# Reshaping a minibinder against an Hsp20 protein

The surface covered by this 89-residue minibinder included a hydrophobic helix, an exposed strand edge, and neighbouring strands and loops with both polar and nonpolar side chains. It belonged to an Hsp20/alpha crystallin family protein from the TACK group of archaea.

Target sequence: MFRGVKGVSERRRKSIFEIFEEFLGHVDKVFEELVGVTPFETPLCDISKRELKPLVHISETEDEVVVTIDLPYVRKEDIKLSANENMLKVEAPARQRIKLRRWGPYQREVEFECFRRTITLPTLVDPEGAKARFKDGILQVFLPKKIYGYKIAVE

Starting binder sequence: MKEVIKIILEILEEAIEELINSDEKENAELVYFNLDGKEYIFYLHVIKIEEDDEEYPSIRSMAILFNGKEYSIQKFIKLYKIDIKDLKQ

Modelled complex:
Amino acid sequence: MFRGVKGVSERRRKSIFEIFEEFLGHVDKVFEELVGVTPFETPLCDISKRELKPLVHISETEDEVVVTIDLPYVRKEDIKLSANENMLKVEAPARQRIKLRRWGPYQREVEFECFRRTITLPTLVDPEGAKARFKDGILQVFLPKKIYGYKIAVE
Amino acid sequence: MKEVIKIILEILEEAIEELINSDEKENAELVYFNLDGKEYIFYLHVIKIEEDDEEYPSIRSMAILFNGKEYSIQKFIKLYKIDIKDLKQ
Repeated sequence: MFRGVKGVSERRRKSIFEIFEEFLGHVDKVFEELVGVTPFETPLCDISKRELKPLVHISETEDEVVVTIDLPYVRKEDIKLSANENMLKVEAPARQRIKLRRWGPYQREVEFECFRRTITLPTLVDPEGAKARFKDGILQVFLPKKIYGYKIAVE
Repeated sequence: MKEVIKIILEILEEAIEELINSDEKENAELVYFNLDGKEYIFYLHVIKIEEDDEEYPSIRSMAILFNGKEYSIQKFIKLYKIDIKDLKQ
């Protein structure tokens, strides 16, 4: 018999405000600013295709562009991920439909079946060196920046 | 703008309660609301985490769409100078 099978905690649950405050206090620096707010950005979704544009955050280190993509209900093996020097494209079906609903008394209005987004990168990258990992509904893509020159060591 | 955060907290509480009462490991949705003639879409993604053989809810990500722009909730609170301290129970 493994533990936690029907897991109502024996300890008091945190209040919603506590959970909310923890999220605000543990904001990962890679999530400080959302990407894609420009005059010609498309909406969060394409209702006719039942597609969502997943939430994306882009950050940079000295050597890498790091793209973080929120993909609830997605299996790692179903993710299609491709890149060139200045773009990253992600496609993934969702195992469970994601709803856009009205707050209050309501009926279900719109459902989405998959995620699709093309992401413009802030600098040129080397897609052959790209690495990705997926955990807990988050896809992280590590894209090495394209090298334009070499430092010469002096002994 | 404090009323927007109150609505978000109610939405989160419902989503978390639904998650806890299910066998699912995550819950994600978009929720539209109108407040004082202004339209908002709130995105949430909540998960169960396991610790010491117990499961606890946690927020994976959140965002709000307002005036055609996406904000993190932290940036939304900062930009509109929302004091959330008196929303504590």

All structures and outcomes were computed, so each verdict came from a prediction and not from an experiment. Each candidate was compared with the working design, the best binder up to that point. Residues belong to the binder unless marked as the target's.

## Candidate 1: I7V/E55L/K88A

In the first helix, I7 lay against target W103, while the loop residue K88 rested on target F17. E55 had no lasting target contact. I7V/E55L/K88A rendered the binder neither more nor less potent in predicted binding, and was set aside.

V7 and A88 kept the same aromatic partners, suggesting that neither contact needed the longer side chain.

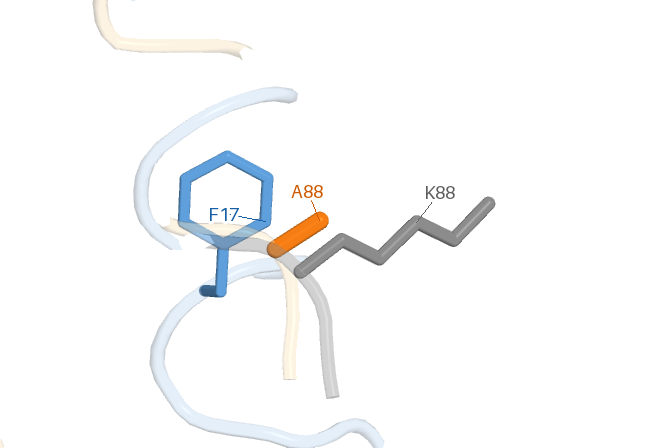
K88A beside target F17, with the old side chain gray, the new one orange and the target blue. These views use one predicted model apiece and draw its polar contacts as dashes; the text counts only contacts that most of the models share.

## Candidate 2: E24D/I47V/E54M

E24, in a loop, grazed target Q96. In the strands, I47 had no steady partner and E54 hydrogen-bonded to target S9. As far as predicted binding went, E24D/I47V/E54M was neutral, and the working design stood.

None of the new residues held a target contact, so the lost hydrogen bond probably contributed little.

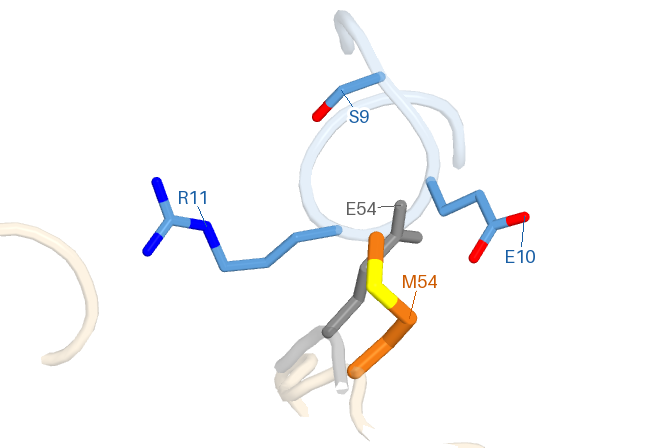
E54M near target S9, E10 and R11.

## Candidate 3: A63Y/Y71R/I84V

A63, in the third strand, sat against target L55, and the loop residue I84 met target F17. Y71 had no stable contact. Following A63Y/Y71R/I84V, the modelled complex showed greatly impaired binding, and the changes were dropped.

Y63 touched target F31 and L55 and hydrogen-bonded to the F31 backbone. R71 only brushed target E33, and V84 loosened its hold on target F17. These contacts did not readily explain so large a loss, although tyrosine may have been too bulky for an alanine's place.

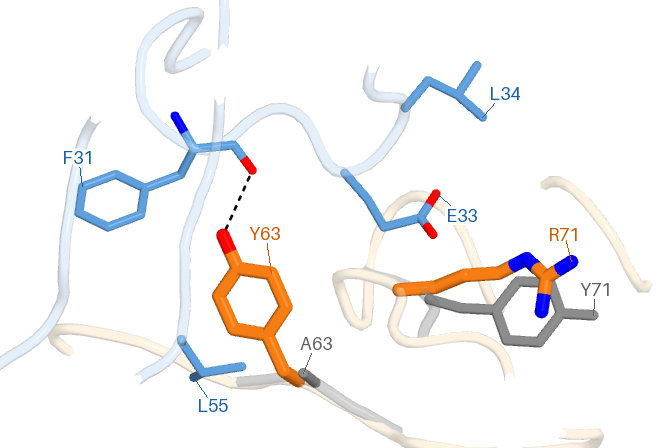
A63Y/Y71R with target F31, E33, L34 and L55.

## Candidate 4: H45L/I59F/S72Y

H45, in the second strand, hydrogen-bonded to target D70 and touched target P72. I59 lay against target I19 and F23, while S72 had no steady partner. H45L/I59F/S72Y made the binder far less potent in predicted binding, and was discarded.

The binder shifted, with F59 meeting target I19 and F20 and Y72 reaching target L55. Leucine could not hydrogen-bond to target D70, and Y43 lost its bond to that residue too. Both the missing bonds and the added bulk may have contributed.

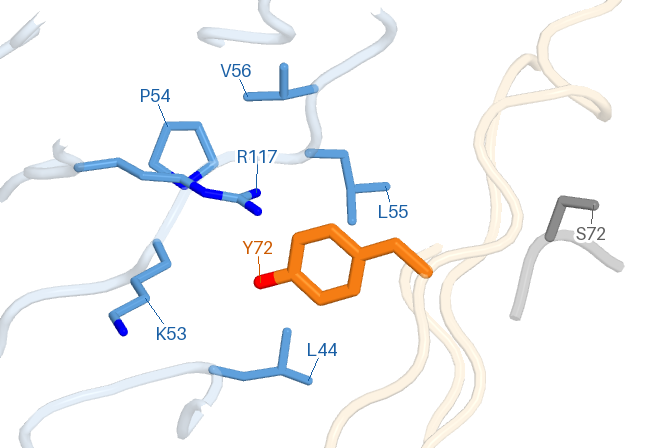
S72Y near target L44, P54 and L55, with the old binder laid onto the new pose.

## Candidate 5: I11M/E14I/E26F

I11 pressed against target W103, and E14 grazed target R101 and W103. In the first strand, E26 touched target P72 and Y73, bonded to the latter's backbone and formed a salt bridge with target R95. For predicted binding, I11M/E14I/E26F was strongly detrimental, and it was not kept.

F26 stayed against target P72 and Y73 without the polar links. M11, I14 and the unchanged V31 all lost touch with target W103, so uncovering that tryptophan was one plausible cause.

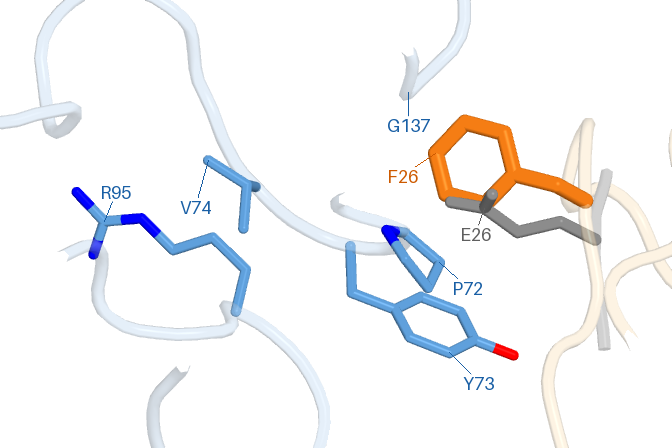
E26F with target P72, Y73 and R95.

## Candidate 6: E13D/E26Q/E70V

E13 lay against target I16, and E70, in the fourth strand, against target L44. E26 had its links to target P72, Y73 and R95. Following E13D/E26Q/E70V, the complex showed improved predicted binding, and this became the working design.

D13 kept its partner, and V70 covered target P43 as well as L44. Elsewhere, I41 reached target L100 and S72 hydrogen-bonded to target D28. Valine plausibly suited its nonpolar patch better than glutamate, though no change was tested alone. Q26 kept its packing but lost both polar links, suggesting that they were dispensable.

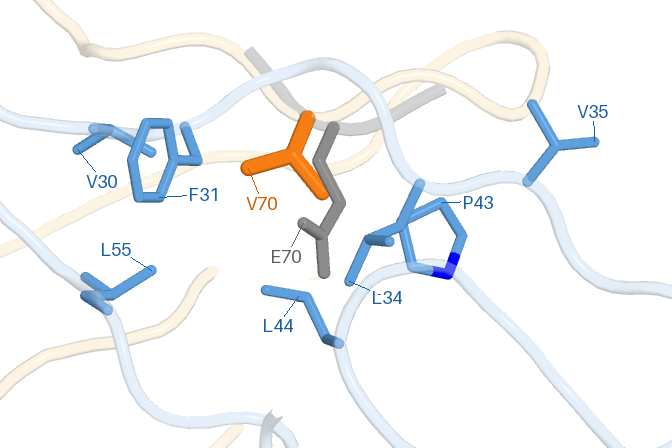
E70V among target F31, P43, L44 and L55.

## Candidate 7: I7M/A28V/Y43N

I7 touched target W103, and A28 nestled against target P72 and Y73. Y43 lay on target L55 and hydrogen-bonded to target D70. I7M/A28V/Y43N left the binder much less potent in the prediction, so the working design stayed.

M7 and V28 kept their partners, and V28 added target I98. The short N43, however, scarcely reached target L55 and no longer bonded to target D70. That loss was a likely cause, though crowding by V28 could not be excluded.

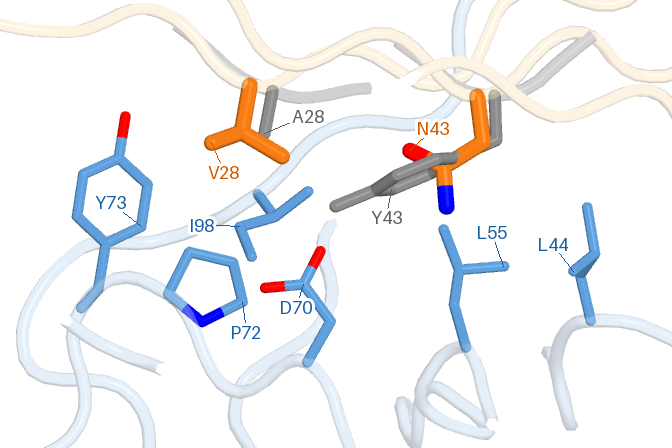
A28V/Y43N with target L55, D70, P72, Y73 and I98.

## Candidate 8: D13G/L30K/K75D

D13 touched target I16, and K75 formed a salt bridge with target D28. L30, in the first strand, sat among target L44, L52, L100 and F112 while its backbone paired with target K99 and R101. In terms of computed binding, D13G/L30K/K75D was highly detrimental, and it was rejected.

K30 preserved the backbone pairing but packed only against target L100. A charge in this greasy pocket was probably costly. The salt bridge from position 75 also vanished, and glycine may have weakened the first helix.

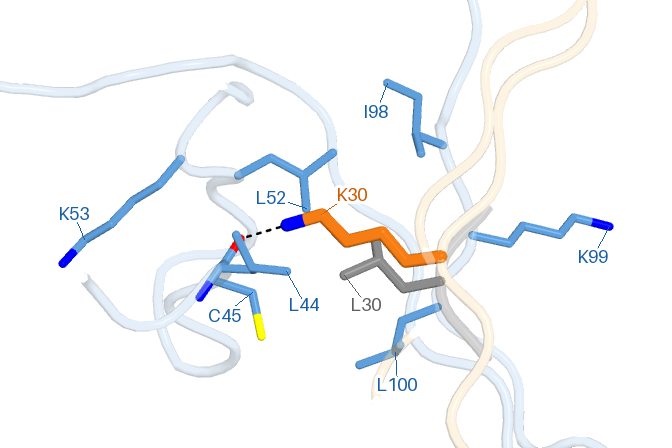
L30K among target L44, L52, K99 and L100.

## Candidate 9: E29W/Y32N/I41F

E29 formed a salt bridge with target R101, and I41 touched target L100. Y32 lay along target R102, its backbone paired with target R101 and W103. Following E29W/Y32N/I41F, the complex showed impaired predicted binding, and the changes were abandoned.

N32 kept the pairing and hydrogen-bonded to target R102, while W29 rested on target R101 without complementing its charge. F41 still met target L100, but L30 lost target L44. Poorer side-chain fit around the paired strands may explain the decline.

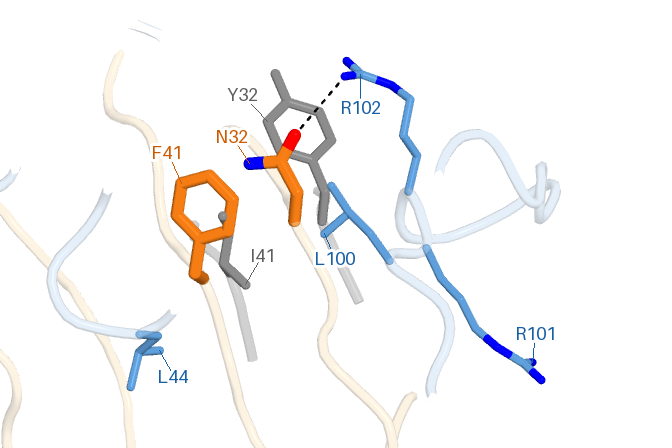
Y32N/I41F with target L44, L100, R101 and R102.

## Candidate 10: I47K/E51D/E54R

The strand residues E51 and E54 only brushed target R11, and I47 had no steady partner. I47K/E51D/E54R was predicted to make the binder neither more nor less potent, and was not adopted.

K47 reached target D136, and D13 and E17 gained salt bridges with target R12, but R54 approached the like-charged target R13. These effects may have cancelled, or each may have been small.

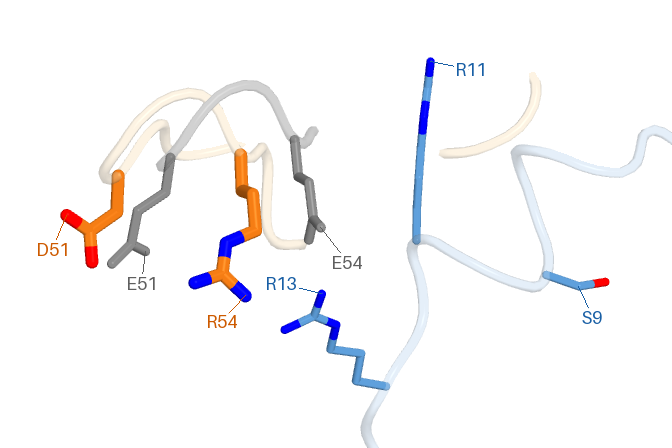
E54R/E51D near target S9, R11 and R13.

## Candidate 11: N27Y/E55P/R60Q

N27 lightly touched target Y73. In the third strand, E55 had no lasting contact and R60 lay against target I138. As far as predicted binding went, N27Y/E55P/R60Q was beneficial, and all three changes entered the working design.

Q60 kept its partner and hydrogen-bonded to the backbone of target D136, whereas Y27 and P55 gained no contacts. Elsewhere, Q26 bonded to the backbone of target Y73, I47 met target D136 and S61 met target F31, although S72 lost its bond to target D28. The strands may have settled more snugly, but the credit belonged to the set.

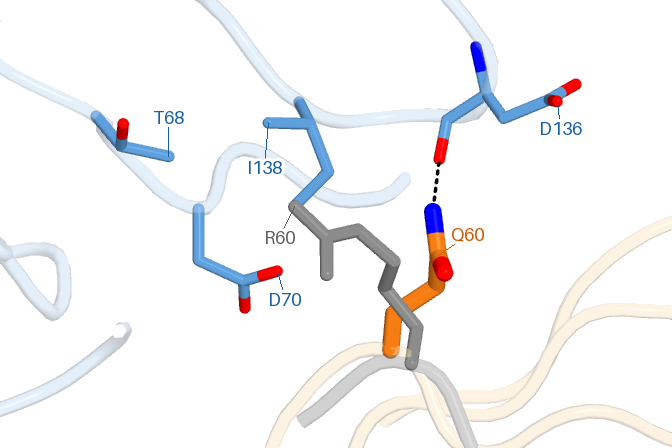
R60Q with target D70, D136 and I138.

## Candidate 12: E39D/Y56D/K85Q

Neither the strand residues E39 and Y56 nor the loop residue K85 held a target contact. Following E39D/Y56D/K85Q, modelled binding was essentially unchanged, and the working design remained.

D56 grazed target K14 and Q85 hydrogen-bonded to target E21. Such peripheral polar contacts probably earned little because water competes for them.

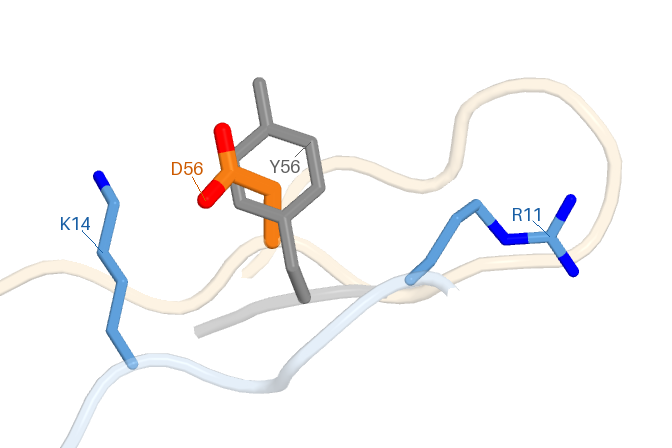
Y56D near target R11 and K14.

## Candidate 13: E14K/H45Q/L65G

E14 lay against target W103, and L65 covered target P43 and L44. H45 hydrogen-bonded to target D70 and touched target P72 and G137. E14K/H45Q/L65G rendered the binder less potent in predicted binding, and was dropped.

K14 brought a positive charge near target R101, Q45 retained only target P72, and G65 hardly reached its patch. Any of these could have hurt, although, as in candidate 4, replacing H45 cost a hydrogen bond to target D70.

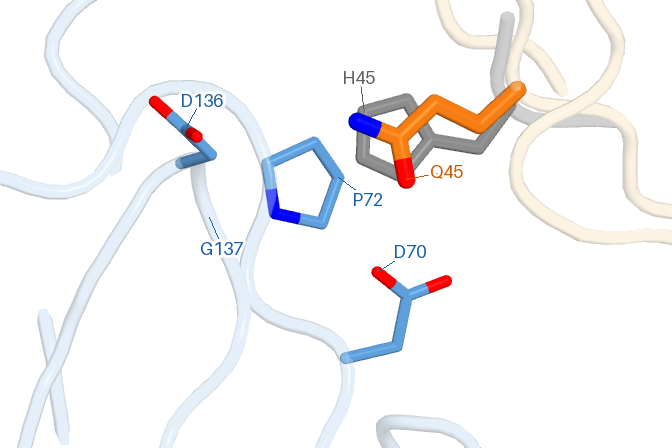
H45Q with target D70, P72, D136 and G137.

## Candidate 14: D13S/V70M/L87Y

D13 touched target I16, V70 covered target P43 and L44, and L87 rested on target F17. For computed binding, D13S/V70M/L87Y was neutral, and it was not carried forward.

S13 and Y87 kept their partners, while M70 met target L44 and L55. Position 70 thus appeared to accept more than one hydrophobic shape.

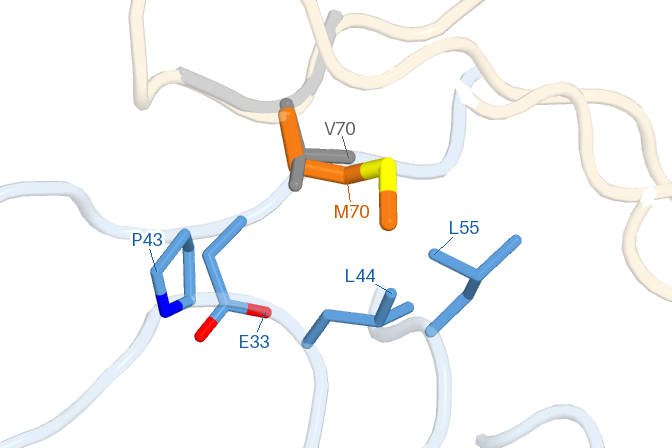
V70M near target P43, L44 and L55.

## Candidate 15: I7V/E24K/P57A

I7 lay on target W103, while E24 and P57 merely skimmed target Q96 and I19, respectively. Following I7V/E24K/P57A, the complex showed about the same predicted binding, leaving the working design in place.

All three contacts persisted. Even the charge reversal was tolerated, probably because position 24 sat at the fringe of the interface.

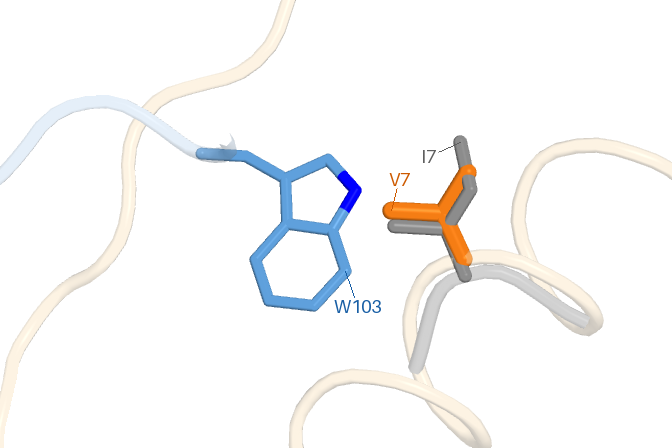
I7V beside target W103.

## Candidate 16: I7V/L9Y/I16T

Along the first helix, I7 touched target W103, L9 met target F17 and F20, and the binder's I16 met target I19. I7V/L9Y/I16T left the binder neither more nor less potent in the prediction, and was set aside.

V7 and Y9 kept their partners, but T16 only grazed target I16, and I84 and L87 lost target F17. New contacts, including a salt bridge from K88 to target E21, may have compensated.

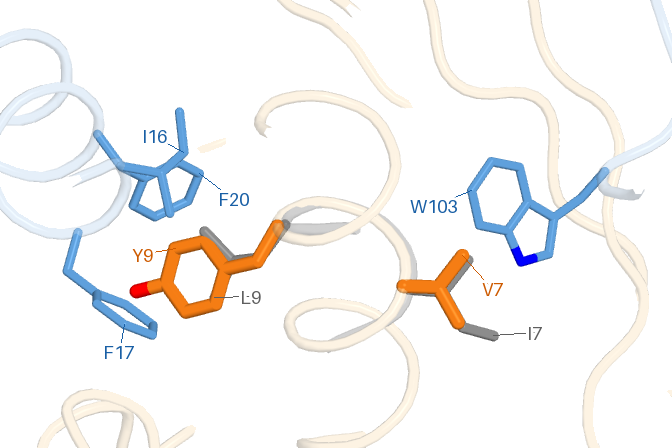
L9Y/I7V with target I16, F17, F20 and W103.

## The resulting design and its lessons

The best design was candidate 11, which carried E13D/E26Q/N27Y/E55P/R60Q/E70V and was predicted to bind better than the start.

Final binder sequence: MKEVIKIILEILDEAIEELINSDEKQYAELVYFNLDGKEYIFYLHVIKIEEDDEPYPSIQSMAILFNGKVYSIQKFIKLYKIDIKDLKQ

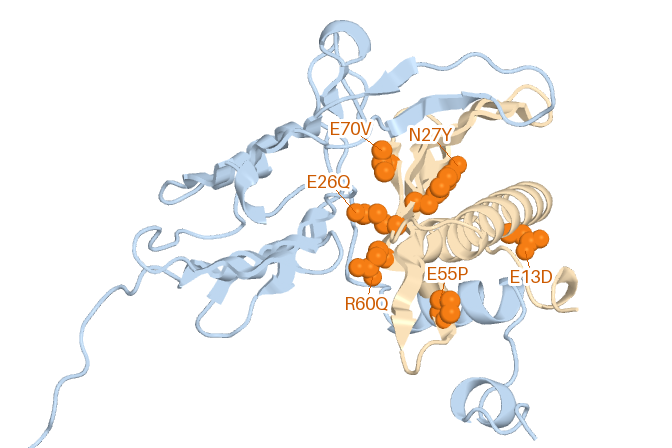
The whole final complex, with the target pale blue, the binder pale orange and side chains that differ from the start as orange spheres.

The predictions favored a first strand paired through its backbone with target K99, R101 and W103, with hydrophobic L30 in the adjoining pocket, acidic E29 by target R101 and aromatic Y32 along target R102. Nonpolar I11, V31 and F33 surrounded target W103, and Y43 and H45 combined ring packing with hydrogen bonds to target D70. Hydrophobic residues such as L9, L12, I59, M62, I73 and I77 covered the target's helix, though most were never varied.

The favored designs also placed nonpolar side chains at positions 65 and 70 over target L44, and glutamines at 26 and 60 within reach of the target's backbone. Positions 24, 47, 54 and 55 tolerated variety, and position 7 accepted valine.

Because changes always came in groups, the warnings remain inferences. The predictions argued against a charge at position 30, bulky rings at 59 or 63, uncovering target W103, and giving up the hydrogen bonds from Y43 and H45 to target D70.